A binder for this site on FliS, the flagellar secretion chaperone of Ideonella sakaiensis, faces a mixed surface. Helices rich in leucine, isoleucine and aromatic side chains lie beside arginines and a polar loop, so the binder must cover greasy patches without stranding charges or hydrogen-bonding groups away from water. All structures and binding effects here are computed, and none has been measured.

Target: MYAHMSPFRSANPRSAASAYAQIGLESGVQSADPHLLIGMLFDGALEAISLARKAIQERSYEAKSKAITRALRIVDQGLRSSLNMNSQPMADDLCALYSFVIDQLGHANLKNDDAALQNCSRVLKPLRDAWSDIRGSVVTGPSA

Starting minibinder, the first incumbent: MISPEEALDLVKREPKKFYNAILGDPSTEEGKAAAAEQQAKVKRNAEEVFTKDYGKEAWDAIQ

Here is the predicted structure of the unmutated complex.
Amino acid sequence: MYAHMSPFRSANPRSAASAYAQIGLESGVQSADPHLLIGMLFDGALEAISLARKAIQERSYEAKSKAITRALRIVDQGLRSSLNMNSQPMADDLCALYSFVIDQLGHANLKNDDAALQNCSRVLKPLRDAWSDIRGSVVTGPSA
Amino acid sequence: MISPEEALDLVKREPKKFYNAILGDPSTEEGKAAAAEQQAKVKRNAEEVFTKDYGKEAWDAIQ
């Protein structure tokens, strides 16, 4: 294992939480930045999809169902339900992307379909990457 | 009806719009209150999801 470079590279939430607690203490307030929370939701969904794919491969269908249910909760309740629907047309476009992922997750759960899970990652991973790139830059710049 | 590939391309070309569709735009006075409410919604939804997955102890550690 490589050195801990970022709290979100760890699969152990206690490790990530410890790094956050230190940052919060320096600012005098322990609160998660909303941009960071969205990044964690993307990462959590991708991790759940990865676990579901492994569970299908191992024929562990109870583990698969648990992992897909977690991914569904993250994408639907965490991401889709959090959209700013006043920000059009981008919010509708994102809603469609999340809805596609939700449909593919449902299909994967019913049919044990690894290809449907790959479709989910093919959408979510670029979204996560694009979101992470915004975190490293000033958000007051032009929208291009 | 936009395809997933077209939507992903738009997200990459329009990072400010991508950000605003999720967290709102606090850069204007008329937008500040709406952005604060949007970010509060994000936090509430994230809290609900994370506490179900990792328990309240883990959520409290990242607050």
């Amino acid at each position: 294992m490589y050195a801990h470079m970022s709290p979100f590279r760890s699969a152990n939430p206690r490790s990530a939480a410890s790094a956050y607690a230190q940052i919060g203490l320096e600012s005098g307030v322990q609160s998660a930045d909303p941009h960071l929370l969205i990044g964690m939701l993307f990462d959590g969904a991708l991790e759940a999809i990865s676990l579901a794919r492994k569970a299908i491969q191992e024929r562990s269908y109870e583990a698969k169902s648990k992992a897909i249910t977690r991914a569904l909760r993250i994408v639907d309740q965490g991401l889709r339900s959090s959209l700013n629907m006043n920000s059009q047309p981008m919010a509708d476009d994102l809603c469609a992307l999340y809805s596609f992922v939700i449909d593919q997750l449902g299909h994967a759960n019913l049919k044990n379909d690894d290809a449907a899970l790959q479709n989910c990652s093919r959408v979510l991973k670029p979204l996560r990457d694009a979101w992470s790139d915004i975190r490293g830059s000033v958000v007051t710049g032009p929208s291009a | 009806m936009i395809s997933p590939e077209e939507a992903l391309d738009l997200v990459k070309r329009e990072p400010k719009k991508f950000y605003n569709a999720i967290l709102g735009d606090p850069s204007t006075e008329e937008g500040k209150a709406a952005a604060a409410e949007q970010q509060a919604k994000v936090k509430r939804n994230a809290e609900e999801v994370f506490t179900k997955d990792y328990g309240k102890e883990a959520w409290d550690a990242i607050q």

Each mutant is built from the incumbent, the best design so far, and compared with it. Substitutions always refer to the binder.

## Mutant 1: Y19L+Q38L+K52E

Binder Y19 rests on target H35, W131 and I134, Q38 hydrogen-bonds to the target's S82 backbone, and K52 lies against its R73. Predicted binding is weaker. L19 loses H35 and L38 cannot make the hydrogen bond; either loss could matter.

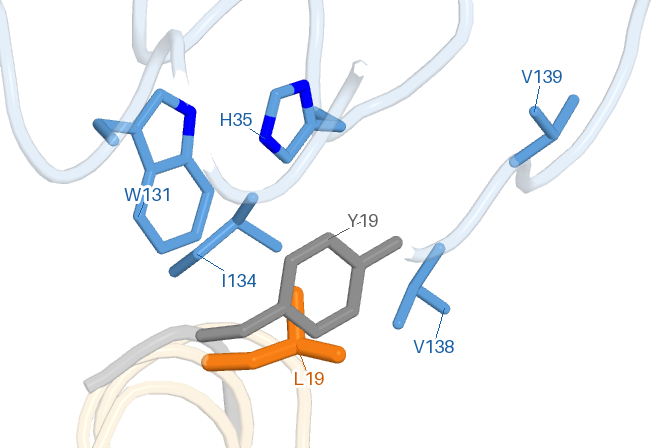
Y19L near target H35, W131 and I134, with the old side chain gray, the new one orange and target residues blue. The close-ups each come from a single predicted structure, whose polar contacts are dashed; some don't hold up in repeat predictions, and the text doesn't count them.

## Mutant 2: Q38N

Besides bonding to the target's S82 backbone, binder Q38 touches its N84. Shortening it is expected to reduce affinity. N38 keeps both interactions, so the contacts offer no clear explanation.

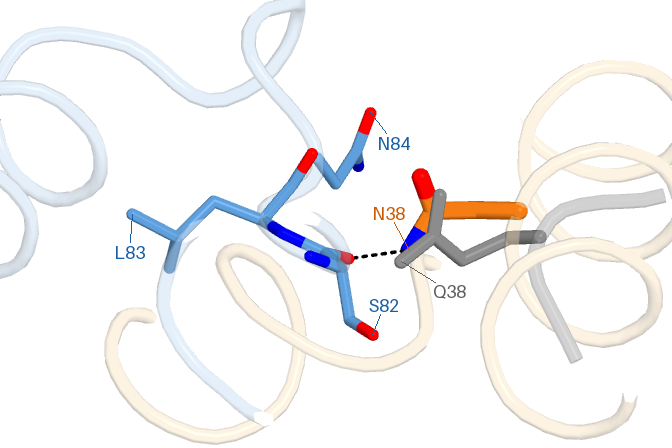
Q38N beside target S82, L83 and N84.

## Mutant 3: A21L+G24P+D53N

Binder A21 contacts target M90 and A91 and makes backbone hydrogen bonds to N84 and S87. Binder G24 grazes that N84, while D53 forms a salt bridge with target R73. The trio gives weaker predicted binding. L21 reaches target L94, but the S87 bond disappears, as does binder N20's bond to N84. N53 trades the salt bridge for hydrogen bonds. Crowding of the target's loop is one possible cause.

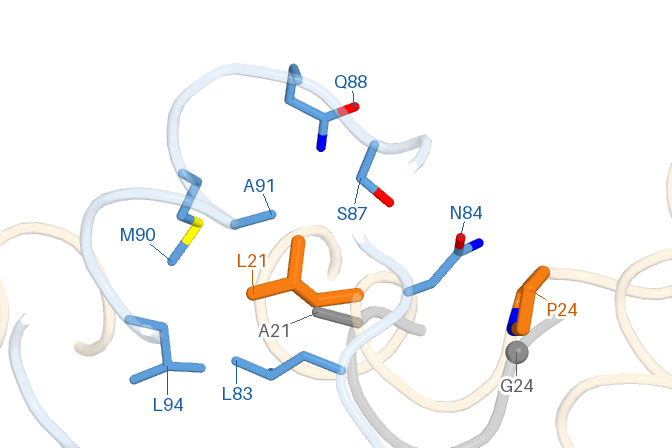
A21L and G24P near target N84, S87, M90 and L94.

## Mutant 4: L23M

Binder L23 sits against target P34, H35 and W131. With methionine, predicted binding is about the same, and L23 stays. M23 meets the same partners, suggesting that either nonpolar chain serves.

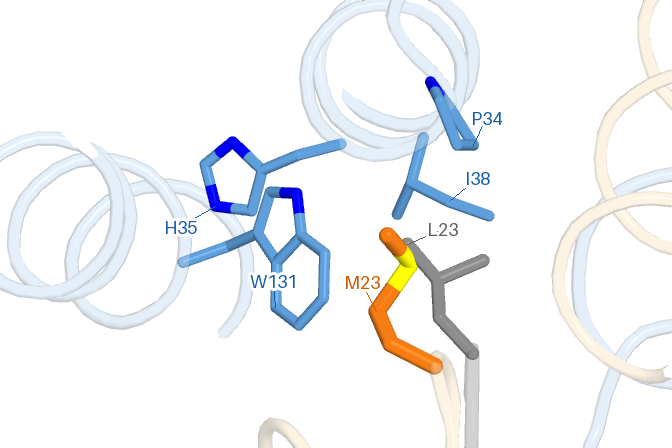
L23M among target P34, H35 and W131.

## Mutant 5: I22E

Binder I22 nestles among target I38, L94 and W131. Glutamate is expected to reduce affinity. E22 hydrogen-bonds to target Y98 but loses I38 and L94. One hydrogen bond probably cannot repay stripping water from a carboxylate in such greasy surroundings.

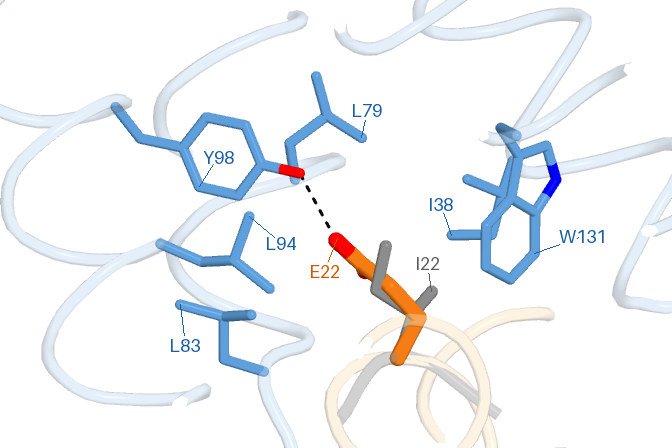
I22E with target I38, L94, Y98 and W131.

## Mutant 6: G24H

Binder G24, in a loop, only brushes target N84. Predicted binding is weaker with histidine, whose contact is equally marginal. The loop may need backbone angles that glycine adopts most easily.

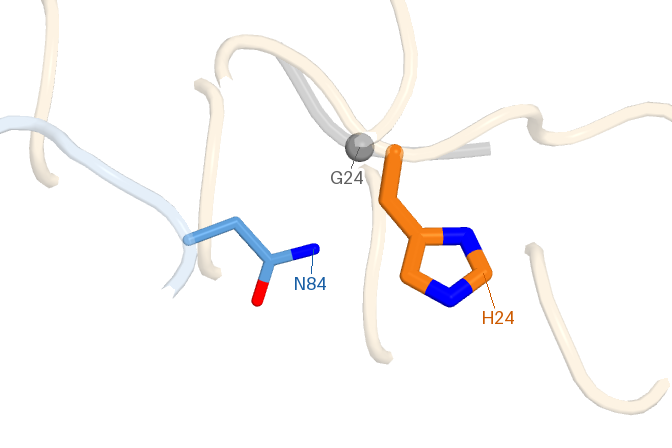
G24H next to target N84.

## Mutant 7: A7L

Binder A7, on the first helix, touches only target L97. Leucine is expected to enhance affinity, and this mutant becomes the incumbent. L7 spans target D93, L94 and L97, probably covering nonpolar surface that a methyl group cannot reach.

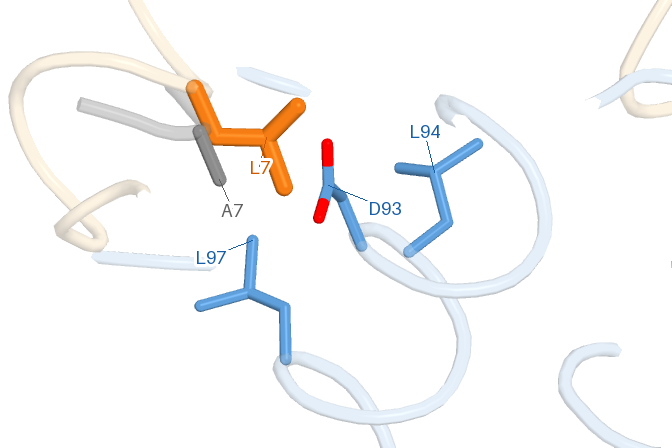
A7L against target D93, L94 and L97.

## Mutant 8: F50M

Binder F50 leans on target M40 and L41. The substitution leaves predicted binding essentially unchanged and is not kept. M50 retains both partners, though the binder shifts on the target, so the ring appears dispensable.

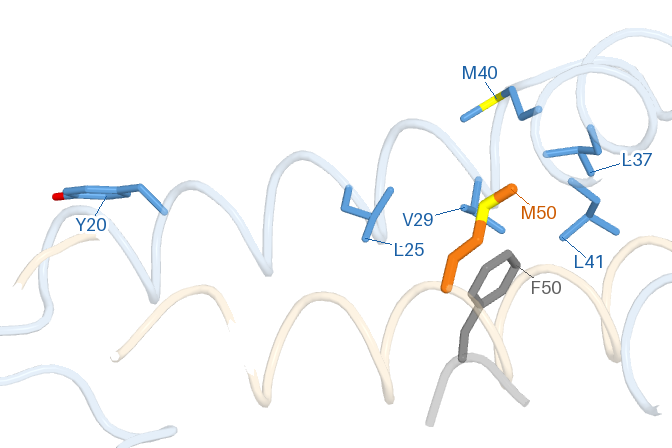
F50M near target M40 and L41.

## Mutant 9: I2N+L8V+V42K

Binder I2 touches target D93, L8 covers target P126 and L127, and V42 meets target I38. Together the substitutions are expected to reduce affinity sharply. N2 has no stable partner and V8 keeps only P126. K42 hydrogen-bonds to the backbone of target G78, L79 and S81, but burying its charge beside I38 may cost more than those bonds return. It is not tested alone.

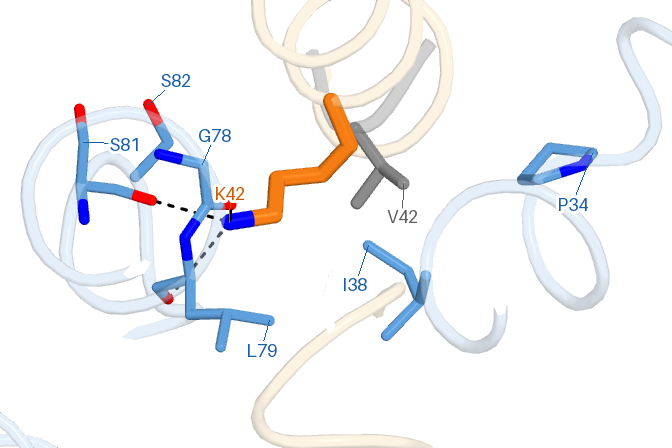
V42K with target I38, G78, L79 and S81.

## Mutant 10: L8I

Binder L8 lies across target P126 and L127. Predicted binding holds about level, and the incumbent stands. I8 contacts only P126, which suggests that this position need not reach L127.

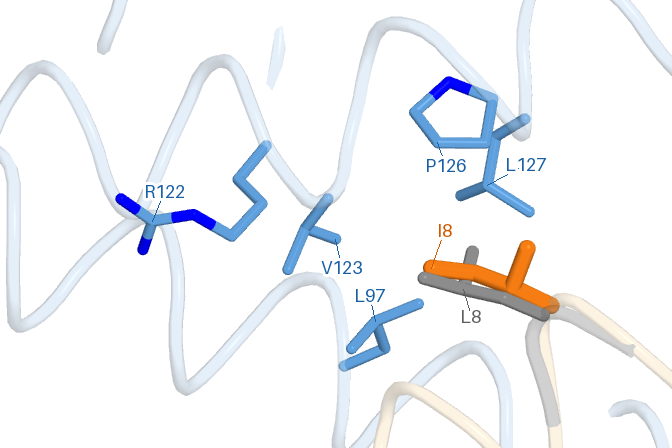
L8I near target P126 and L127.

## Mutant 11: P4R+L8I+D53I

Binder P4 touches target L97, L8 covers target P126 and L127, and D53 lies on target R70 while pairing with R73. Predicted binding is stronger, and all three substitutions enter the incumbent. R4 adds target F100, I8 again keeps only P126, and I53 gives up the salt bridge to lie against R70, R73 and I74. Arginine's carbon chain offers a packing surface, which may help at both ends of the interface. Since L8I alone is neutral, the gain probably comes from P4R, D53I or both.

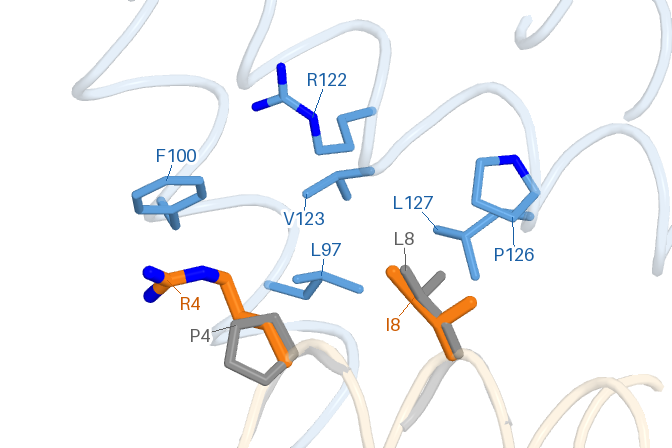
P4R and L8I near target L97, F100 and P126.

## Mutant 12: I22K+L23A+K41P

Binder I22 and L23 cover target W131 and nearby I38, P34 and H35, while K41 hydrogen-bonds to the target's L83 backbone. Predicted binding is far weaker. No reliable bound arrangement emerges, so new contacts cannot be read. A buried charge, lost bulk and a proline within a helix are all plausible causes.

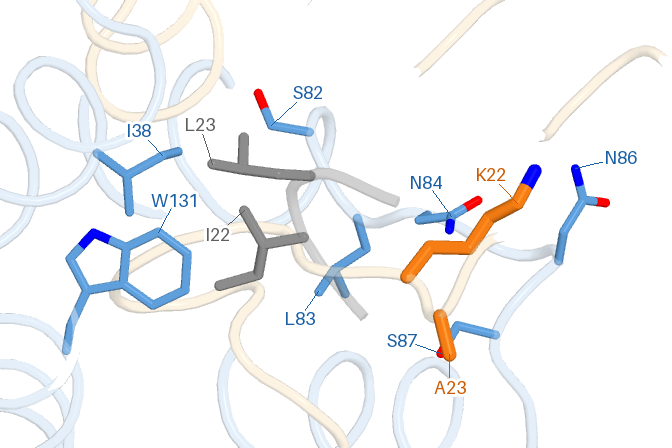
I22K and L23A, overlaid on the incumbent's pose, near target I38 and W131.

## Mutant 13: F50Y

Binder F50 contacts target M40 and L41. Adding a hydroxyl makes little difference to predicted binding, and phenylalanine stays. Y50 keeps M40 but loses L41, another sign of a tolerant position.

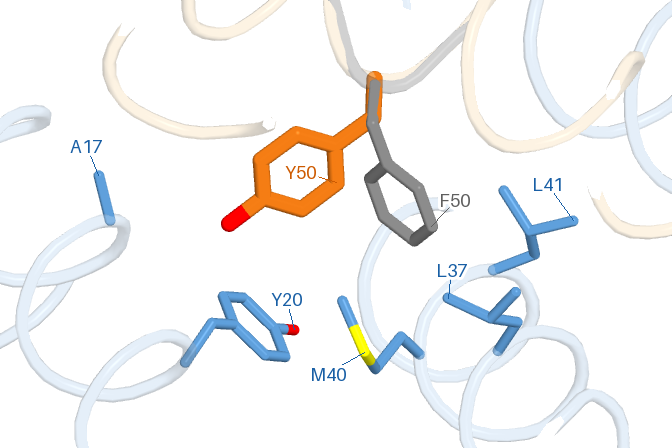
F50Y beside target M40 and L41.

## Mutant 14: G24H+Y54S+A61L

Binder G24 skims target N84, Y54 skims target Y20 and G44, and A61 rests on the target's A21. This combination is expected to reduce affinity. H24 remains peripheral, and neither S54 nor L61 holds a lasting contact. G24H is unfavorable alone in mutant 6, so the other two need not be responsible.

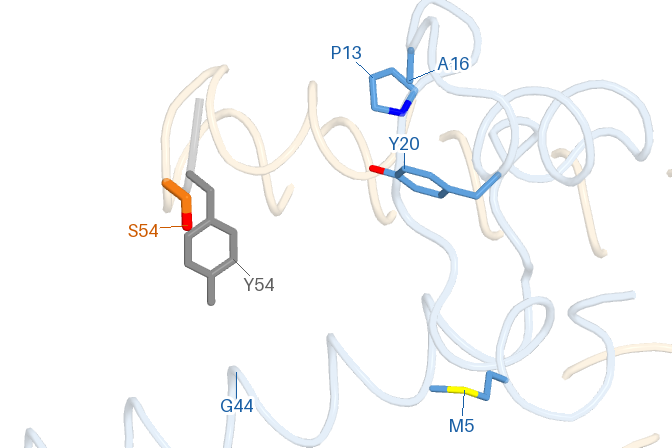
Y54S near target P13, Y20 and G44.

## Mutant 15: R4Q+I8M+V49Y

Binder R4 lies on target L97 and F100, I8 on target P126, and V49 among target L41, R73, I74 and Q77. The result is much weaker predicted binding. Q4 keeps its partners and M8 adds target V123. Y49 gains target R70 but loses R73 and Q77, and binder I53 loses target I74. The ring may be too large for valine's niche, though its effect is not isolated.

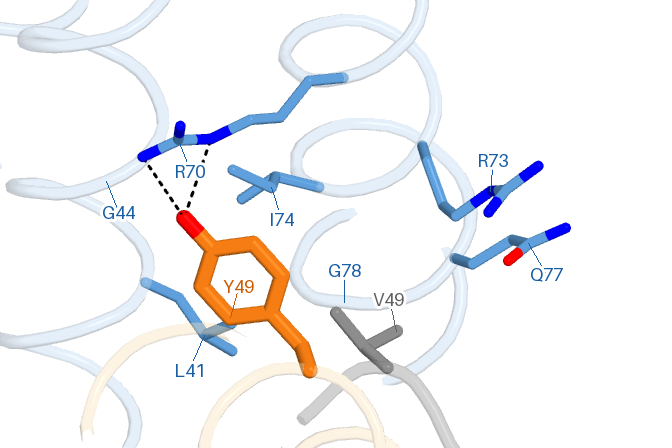
V49Y among target L41, R70, R73, I74 and Q77.

## Mutant 16: V49D+F50L+Q63L

Binder V49 occupies that same niche, F50 meets target M40 and L41, and Q63 lightly touches target Q30, S31 and A32. Predicted binding is weaker. L50 keeps its partners and L63 just reaches A32. D49 forms a salt bridge with target R73 and bonds to the G78 backbone, but loses L41 and I74. Given the tolerance at binder position 50, that lost nonpolar packing is the likeliest cause.

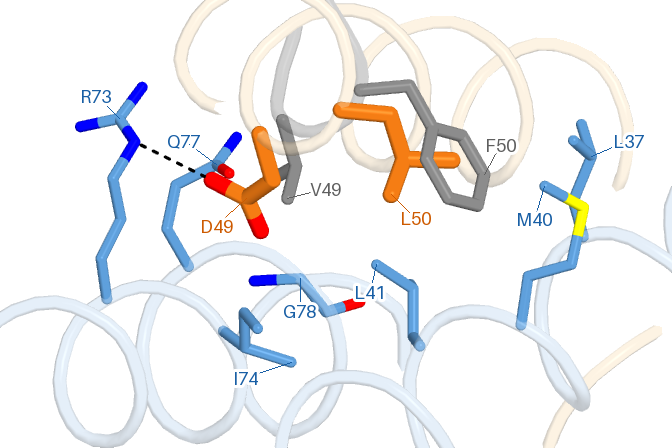
V49D and F50L near target M40, L41, R73 and G78.

## What FliS asks of a binder

The best design is mutant 11, carrying P4R+A7L+L8I+D53I. Its predicted binding is far stronger than the starting design's, and its interface is modelled with confidence.

Final sequence: MISREELIDLVKREPKKFYNAILGDPSTEEGKAAAAEQQAKVKRNAEEVFTKIYGKEAWDAIQ

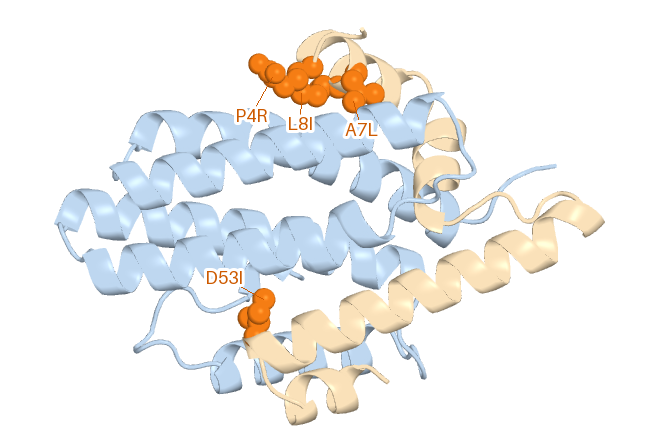
The final complex, with the target pale blue, the binder pale orange and side chains that differ from the start as orange spheres.

The predictions favor broad nonpolar coverage. Binder F18, Y19, I22 and L23 surround target W131, although F18 is never varied and position 23 also accepts methionine. Leucine at binder position 7, against target L94 and L97, is the only improvement traced to one substitution. R4 and I53, introduced together, extend the packing toward target F100 and I74. Binder positions 42 and 49 seem best left as compact valines, on evidence from combined substitutions, while position 50 accepts several large, mostly nonpolar side chains.

Along the target's stretch from S81 to S87, the predictions favor keeping the hydrogen bonds from binder N20, A21, Q38, K41 and N45, with glycine at nearby position 24. They argue against charge at binder position 22, and less directly against charge at 42 or 49, a large ring at 49 and proline at 41. On this surface, a new hydrogen bond or salt bridge is not expected to make up for lost nonpolar packing.